The target was a GTA-gp10 family protein from Dethiosulfovibrionaceae. Its site comprised helices bearing both hydrophobic and charged side chains, their adjoining loops, and an acidic stretch near the C-terminus.

Target sequence: MEIKLNGKEYAVRYPINSIRLLERQLGRSVFGIFKDIETGNVSFDLMVSVIWAGIIHSNHALTVEAVSQWLEAVHNIAEVFAGCAREFSEACTSRLGVSDKESEPEKN

Starting antibody Fv: VH: EVQLVESGGGLVQPGGSLRLSCAASGLKFRYFATSWVRQAPGKGLEWVSVFYDEDNINNADSVKGRFTISRDNSKNTLYLQMNSLRAEDTAVYYCARHRGLFRSDVWGQGTTVTVSS VL: DIQMTQSPSSLSASVGDRVTITCRASQSSYTAVNWYQQKPGKAPKLLIYATSYLGSGVPSRFSGSGSGTDFTLTISSLQPEDFAIYYCQEYNFFNATITFGPGTKVDIK

In silico complex, binder last:
Amino acid sequence: MEIKLNGKEYAVRYPINSIRLLERQLGRSVFGIFKDIETGNVSFDLMVSVIWAGIIHSNHALTVEAVSQWLEAVHNIAEVFAGCAREFSEACTSRLGVSDKESEPEKN
Amino acid sequence: EVQLVESGGGLVQPGGSLRLSCAASGLKFRYFATSWVRQAPGKGLEWVSVFYDEDNINNADSVKGRFTISRDNSKNTLYLQMNSLRAEDTAVYYCARHRGLFRSDVWGQGTTVTVSS
Amino acid sequence: DIQMTQSPSSLSASVGDRVTITCRASQSSYTAVNWYQQKPGKAPKLLIYATSYLGSGVPSRFSGSGSGTDFTLTISSLQPEDFAIYYCQEYNFFNATITFGPGTKVDIK
């Protein structure tokens, strides 16, 4: 899926390196971050950091501060975050062995 | 495939107790918020209780002090201990898994609790 | 608990009709709405979450929109399997509370 920030469209993805950068940004393990998203314990710092981590794969020079500034122009930050949170949750469940998609008939 | 299966419903007198269970397959409860949601005959959905983790449990006001939610992650099973049951607790009780933003994307088929004399 | 409202409480429609159901949430700004379908004797099924995102495996004829306190579920071309009760559910992004609307029944005409 894509989100639009600062006039540009970004594909939202969470490869392992983006998850690692997210952990360093928040000073917390991915399990703790995942649990907070899944249980609705979202702070602004967590929200901005998850959005940032979702797009950093396309430009590793992006900063949390820049993303924070760009979000000031967004009419509904909650919708932008919801999209990122969905992609993050899917990435975590598949990579951490918590996925419920093993029953699909795809080749993996 | 993903399934939630509730059990433990039945007929009970007012003031009685029941313990509901919800066993999961194809997913691990450990990583998710999980809830009980009930539906009285001919009525809408009512949230009852949610288990986040041992330090974060929330109950609807209508059941506080009477119902206790718990979860055994090693057995992949969610429980609802219902005490001091009343006629208004008569409902189908559903188990649900939440996947972020409180979207309940997996539901059981429900277990029926009937509280009557 | 805070009550949501849904309108209409029931409607009758034919296969192929465009159906619109509205939901009024209890508060604005940080609220998003999830939508569920429930058929008689069955558990609810997630259709729409966070106002406008389709649940897994949900047909594209379902769509959601809204902001503030007013939210809409739309079925662009009603199918035989869509006759059910539809519930909205309020979710506040920074609040762990869960509230369901009273439901809207969609019947065959």

All structures and binding effects described here were predicted by computation, and none was measured. Numbering is sequential along each chain. Binder residues carry the prefix VH or VL, and unprefixed residues belong to the target. Each step was compared with the baseline, the best design up to that point.

## Step 1: VH Tyr31→Thr

The VH Tyr31→Thr variant's predicted affinity was far lower than the baseline's. The CDR-H1 tyrosine had rested against target Val98, whereas the variant could not be placed reliably on the target. Threonine was probably too short to replace the ring's hydrophobic surface, and tyrosine was retained.

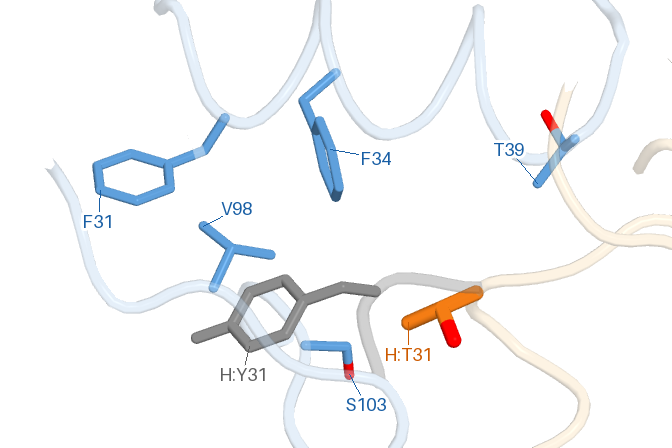
VH Tyr31→Thr near target Phe31, Phe34 and Val98, with the old side chain gray, the new one orange and target residues blue. Dashes in these pictures mark polar contacts in a single prediction; only those that persist from model to model count as bonds in the text.

## Step 2: VH Gly100→Ser

Our calculations indicated that VH Gly100→Ser favored complex formation. The CDR-H3 glycine had only grazed target Glu38, while serine packed against Ile37 and Glu38 and made a backbone hydrogen bond to the latter.

The pose also shifted. VH Arg99 gained a salt bridge to Glu38 and a hydrogen bond to Ser89, and VL Tyr53 met Arg86, although VH Asp53 lost its salt bridge to Lys35 and VL Phe94 left Val42. The benefit may therefore have come partly from reseating the loop. The edit entered the baseline.

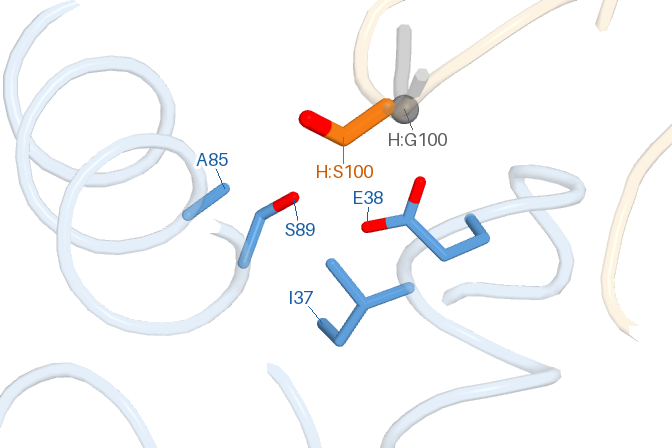
VH Gly100→Ser with target Ile37, Glu38, Ala85 and Ser89.

## Step 3: VH Arg97→Lys

With VH Arg97→Lys, predicted affinity worsened greatly. The CDR-H3 arginine had formed a salt bridge with target Asp100, and lysine yielded no credible complex. Since the charge was conserved, arginine's reach or its broad guanidinium group probably mattered. The edit was dropped.

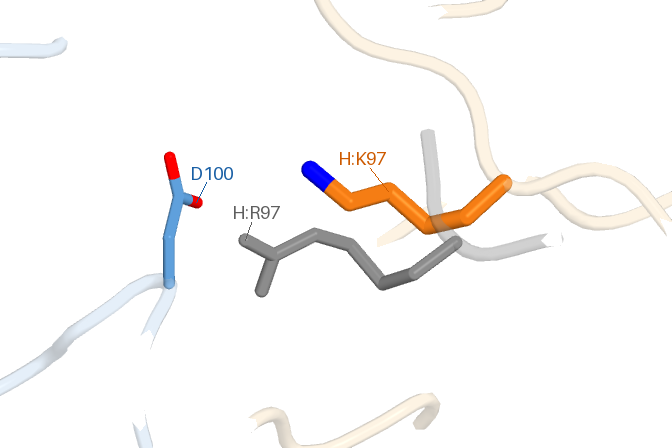
VH Arg97→Lys beside target Asp100.

## Step 4: VL Tyr91→Phe

The modelled affinity of the VL Tyr91→Phe variant seemed about the same as the baseline's. A marginal CDR-L3 contact with target Gly40 disappeared, while VL Phe94 regained Val42. The hydroxyl apparently contributed little, but the baseline kept tyrosine.

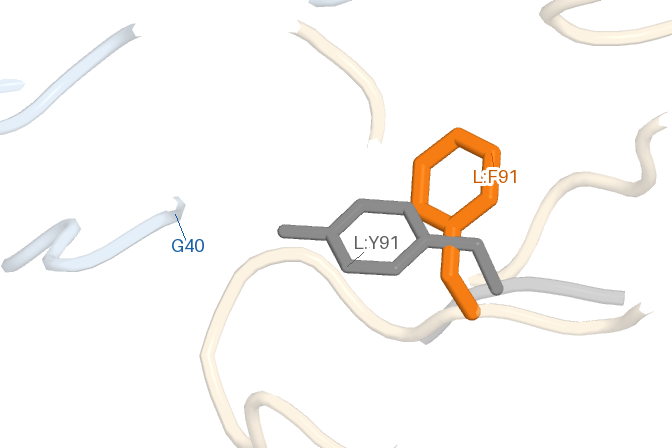
VL Tyr91→Phe beside target Gly40.

## Step 5: VH Tyr31→Arg

Calculations indicated that VH Tyr31→Arg strongly disfavored complex formation. In this baseline the tyrosine lay against target Phe31, Phe34 and Val98, and with arginine no dependable pose emerged. As both a small polar residue and a long charged one had fared badly, this hydrophobic patch appeared to prefer an aromatic ring. Tyrosine stayed.

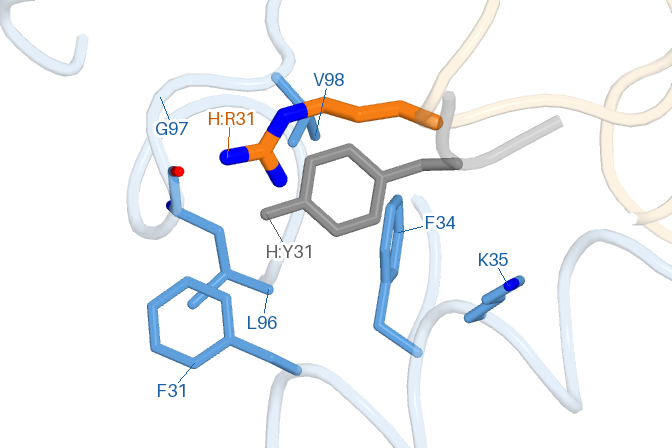
VH Tyr31→Arg laid onto the earlier pose, near target Phe31, Phe34 and Val98.

## Step 6: VL Tyr53→Val

After VL Tyr53→Val, computed affinity worsened. Valine still touched target Arg86 from CDR-L2, as tyrosine had, but VH Arg103 lost a salt bridge to Glu90. A small branched side chain may have covered Arg86 less well than a flat ring. The edit was not kept.

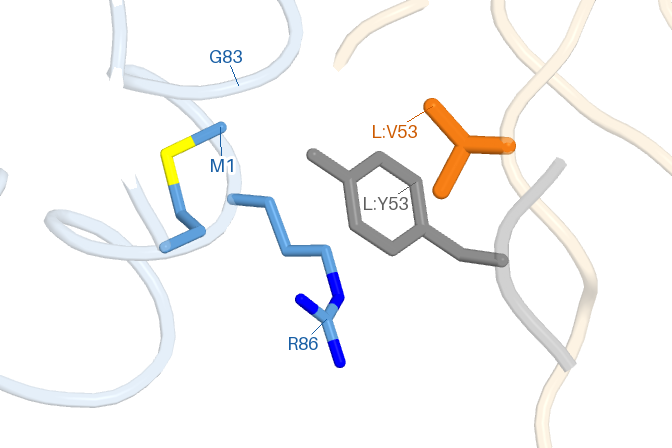
VL Tyr53→Val with target Met1, Gly83 and Arg86.

## Step 7: VL Tyr53→Lys

The VL Tyr53→Lys variant was expected to have far lower affinity than the baseline. Tyrosine's packing on target Arg86 gave way to an uncertain binding mode. Lysine both removed the ring and would have brought positive charge near that arginine, which could explain a heavier penalty than valine's. The baseline was unchanged.

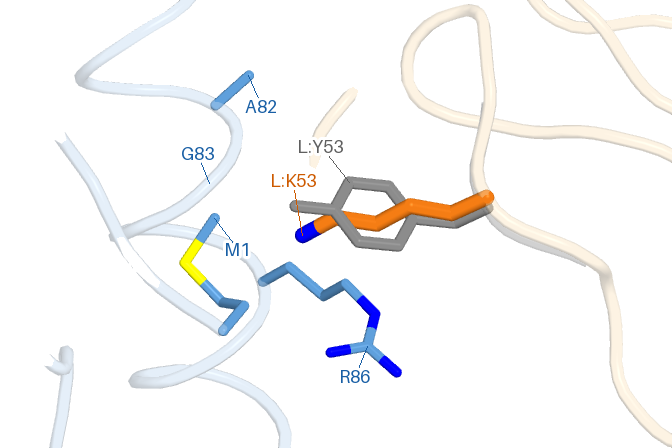
VL Tyr53→Lys laid onto the earlier pose, near target Ala82, Gly83 and Arg86.

## Step 8: VH Arg99→Leu

By our calculations, VH Arg99→Leu strongly disfavored association. The CDR-H3 arginine had linked two parts of the site through a salt bridge to target Glu38 and hydrogen bonds to Ser89 and Thr93. Leucine's side chain can make none of these, which probably explained the lack of a convincing pose. Arginine was retained.

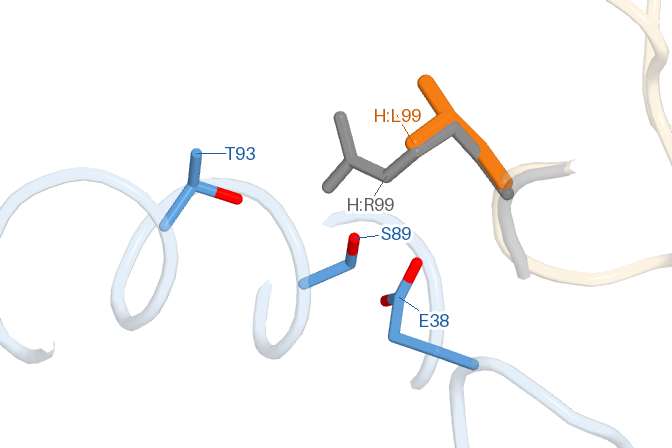
VH Arg99→Leu laid onto the earlier pose, near target Glu38, Ser89 and Thr93.

## Step 9: VL Phe93→Ile

With VL Phe93→Ile, predicted affinity improved. Both side chains packed on target Ala78 and Phe81 from CDR-L3, but isoleucine exchanged Ala82 for Met47. VL Ser29 gained backbone-to-backbone hydrogen bonds with Ile77 and Ala78, and VL Ser52 a hydrogen bond to Glu79.

The smaller hydrophobic residue may have let VL settle closer, outweighing the contacts lost between VH Phe32 and Phe34, VH Arg99 and Ser89, and VH Arg103 and Glu90. The edit was carried forward.

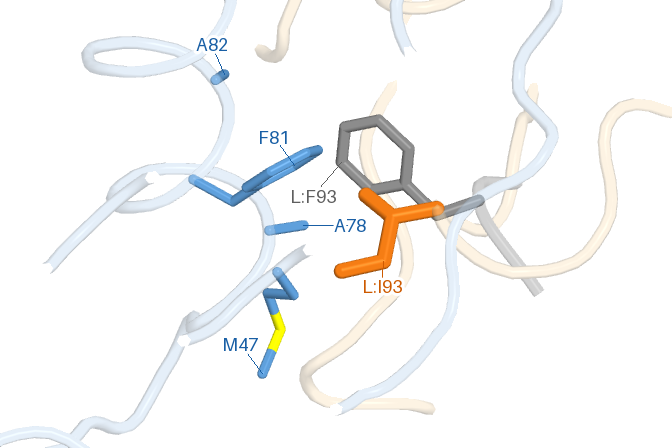
VL Phe93→Ile with target Met47, Ala78, Phe81 and Ala82.

## Step 10: VH Leu101→Asp

The VH Leu101→Asp variant's computed affinity fell far below the baseline's. The CDR-H3 leucine had sat against target Phe81 and Ala82, and aspartate left the complex poorly defined. Burying a carboxylate on this nonpolar surface would presumably cost hydration with little in return. Leucine stayed.

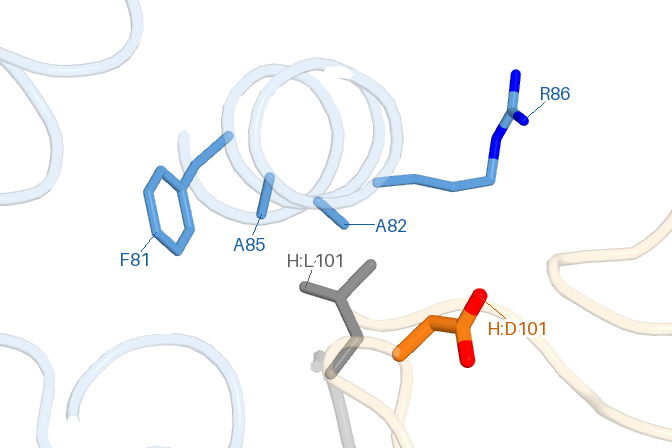
VH Leu101→Asp with target Phe81, Ala82, Ala85 and Arg86.

## Step 11: VH Arg99→Leu

Repeated on the updated baseline, VH Arg99→Leu was again calculated to strongly disfavor complex formation. The arginine no longer bonded to target Ser89 but still held Glu38 and Thr93, and leucine once more gave no trustworthy pose. The remaining polar contacts thus seemed important in themselves, and the edit was discarded.

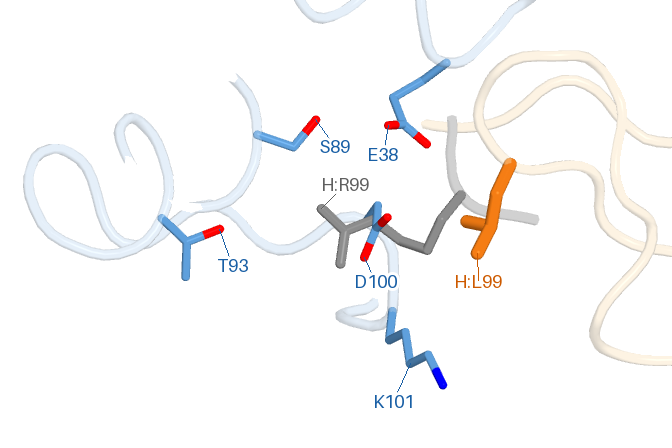
VH Arg99→Leu with target Glu38, Ser89, Thr93 and Asp100.

## Step 12: VH Leu27→Arg

Following VH Leu27→Arg, modelled affinity worsened. The CDR-H1 leucine had packed against target Asp100, but arginine made no lasting contact despite its complementary charge. New packing between VH Tyr52 and Thr39 evidently did not compensate, and leucine was kept.

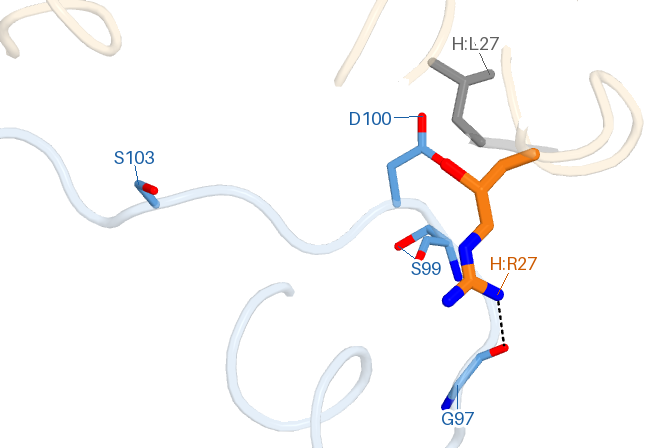
VH Leu27→Arg with target Gly97, Ser99, Asp100 and Ser103.

## Step 13: VL Ala32→Leu

The VL Ala32→Leu variant's predicted affinity was far higher than the baseline's. The CDR-L1 alanine had scarcely reached target Ala78, whereas leucine packed against it, plausibly filling a gap with nonpolar surface. VH Arg99 also recovered its hydrogen bond to Ser89, although VH Ser100 lost its packing on Ile37 and Glu38, and VH Phe102 left Gly40. This variant became the baseline.

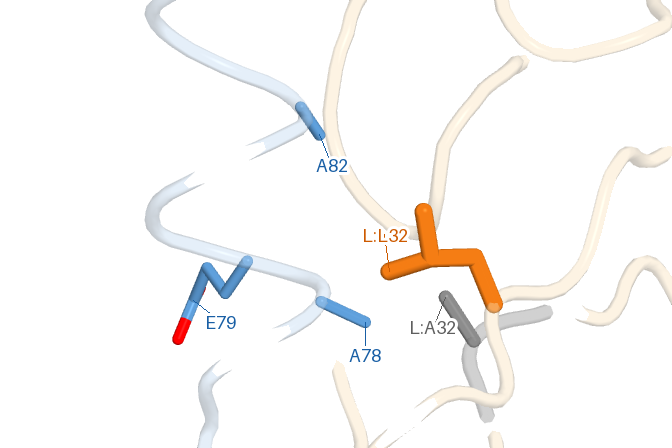
VL Ala32→Leu with target Ala78, Glu79 and Ala82.

## Step 14: VL Tyr53→Phe

Our calculations indicated that VL Tyr53→Phe was roughly neutral toward complex formation. Phenylalanine kept the contact with target Arg86 and added Ala82 and Gly83. Elsewhere, VH Asp53 met Lys35 and VL Tyr49 lost its hydrogen bond to Arg86. Set beside valine and lysine, this suggested that the ring mattered more than the hydroxyl. The baseline retained tyrosine.

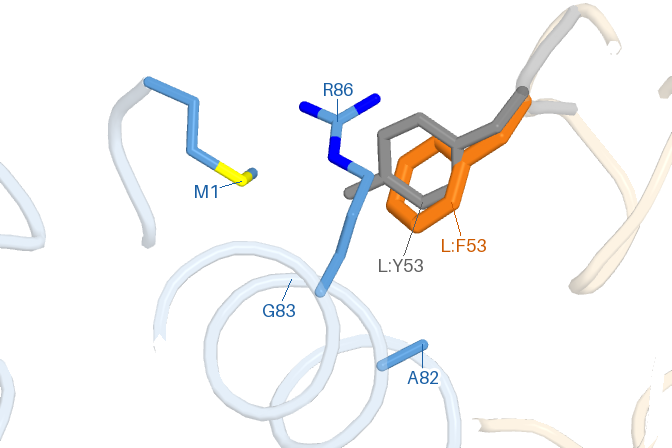
VL Tyr53→Phe with target Ala82, Gly83 and Arg86.

## Step 15: VL Tyr30→Ile

With VL Tyr30→Ile, predicted affinity was essentially maintained. The CDR-L1 tyrosine had touched target Phe44 and Ile77, and isoleucine kept only Ile77. VH Leu101 lost Ala85, while VH Asp53 regained its salt bridge to Lys35, so gains and losses may have balanced. The edit was not adopted.

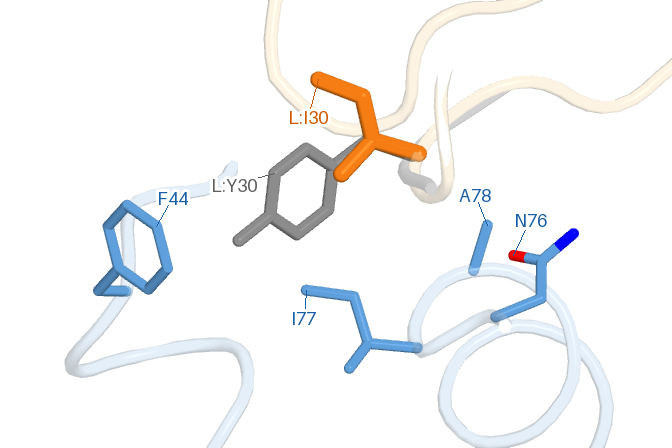
VL Tyr30→Ile with target Phe44, Asn76, Ile77 and Ala78.

## Step 16: VH Leu27→Met

The VH Leu27→Met variant's computed affinity was far lower than the baseline's. Leucine by then only brushed target Asp100, and methionine made no persistent contact, so the local contacts did not explain so large a drop. The effect may have been indirect, since VH Tyr31 lost Phe34, VH Phe32 lost Glu38, and VH Arg99 traded its Ser89 hydrogen bond for a salt bridge to Asp100. Leucine was retained.

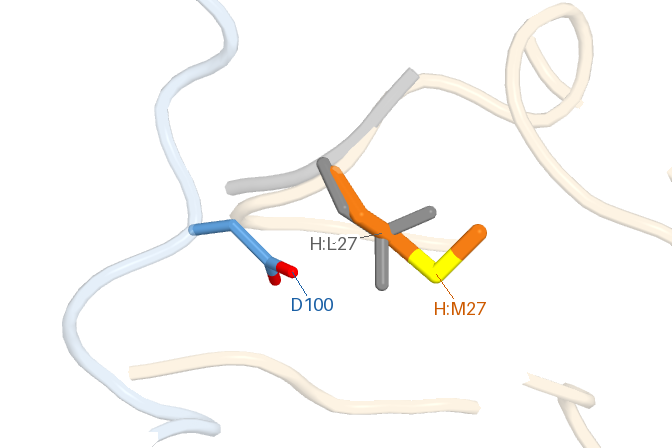
VH Leu27→Met beside target Asp100.

## The resulting design and the target's preferences

The best design combined VH Gly100→Ser, VL Phe93→Ile and VL Ala32→Leu. It was predicted to bind far better than the starting Fv, with a confidently modelled interface.

Final sequence: VH: EVQLVESGGGLVQPGGSLRLSCAASGLKFRYFATSWVRQAPGKGLEWVSVFYDEDNINNADSVKGRFTISRDNSKNTLYLQMNSLRAEDTAVYYCARHRSLFRSDVWGQGTTVTVSS VL: DIQMTQSPSSLSASVGDRVTITCRASQSSYTLVNWYQQKPGKAPKLLIYATSYLGSGVPSRFSGSGSGTDFTLTISSLQPEDFAIYYCQEYNIFNATITFGPGTKVDIK

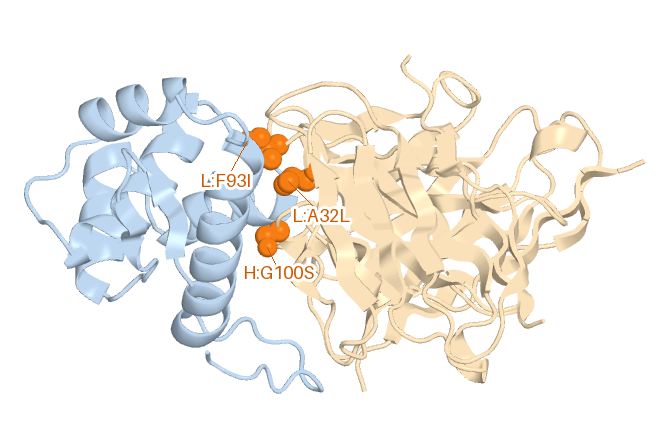
The final complex, with the target pale blue, the binder pale orange and side chains that differ from the start as orange spheres.

The predictions favored a binder that met the target's polar residues with CDR-H3, using VH Arg97 for Asp100, VH Arg99 for Glu38, Ser89 and Thr93, and the small VH Ser100 for hydrogen bonds to Glu38 and Ser89. They favored aromatic rings at VH position 31, against Phe31, Phe34 and Val98, and at VL position 53, where tyrosine or phenylalanine could cover Arg86. The helical face formed by Ala78, Phe81, Ala82 and Ala85 was best served by the aliphatic VL Leu32, VL Ile93 and VH Leu101. VL positions 30 and 91 tolerated the hydrophobic replacements tried.

The predictions disfavored charge against either hydrophobic patch, lysine beside Arg86, and small residues in place of the rings at VH position 31 and VL position 53. They also argued against replacing VH Arg97, even with lysine, removing the polar reach of VH Arg99, or disturbing VH Leu27, which appeared to matter more than its slight contact suggested.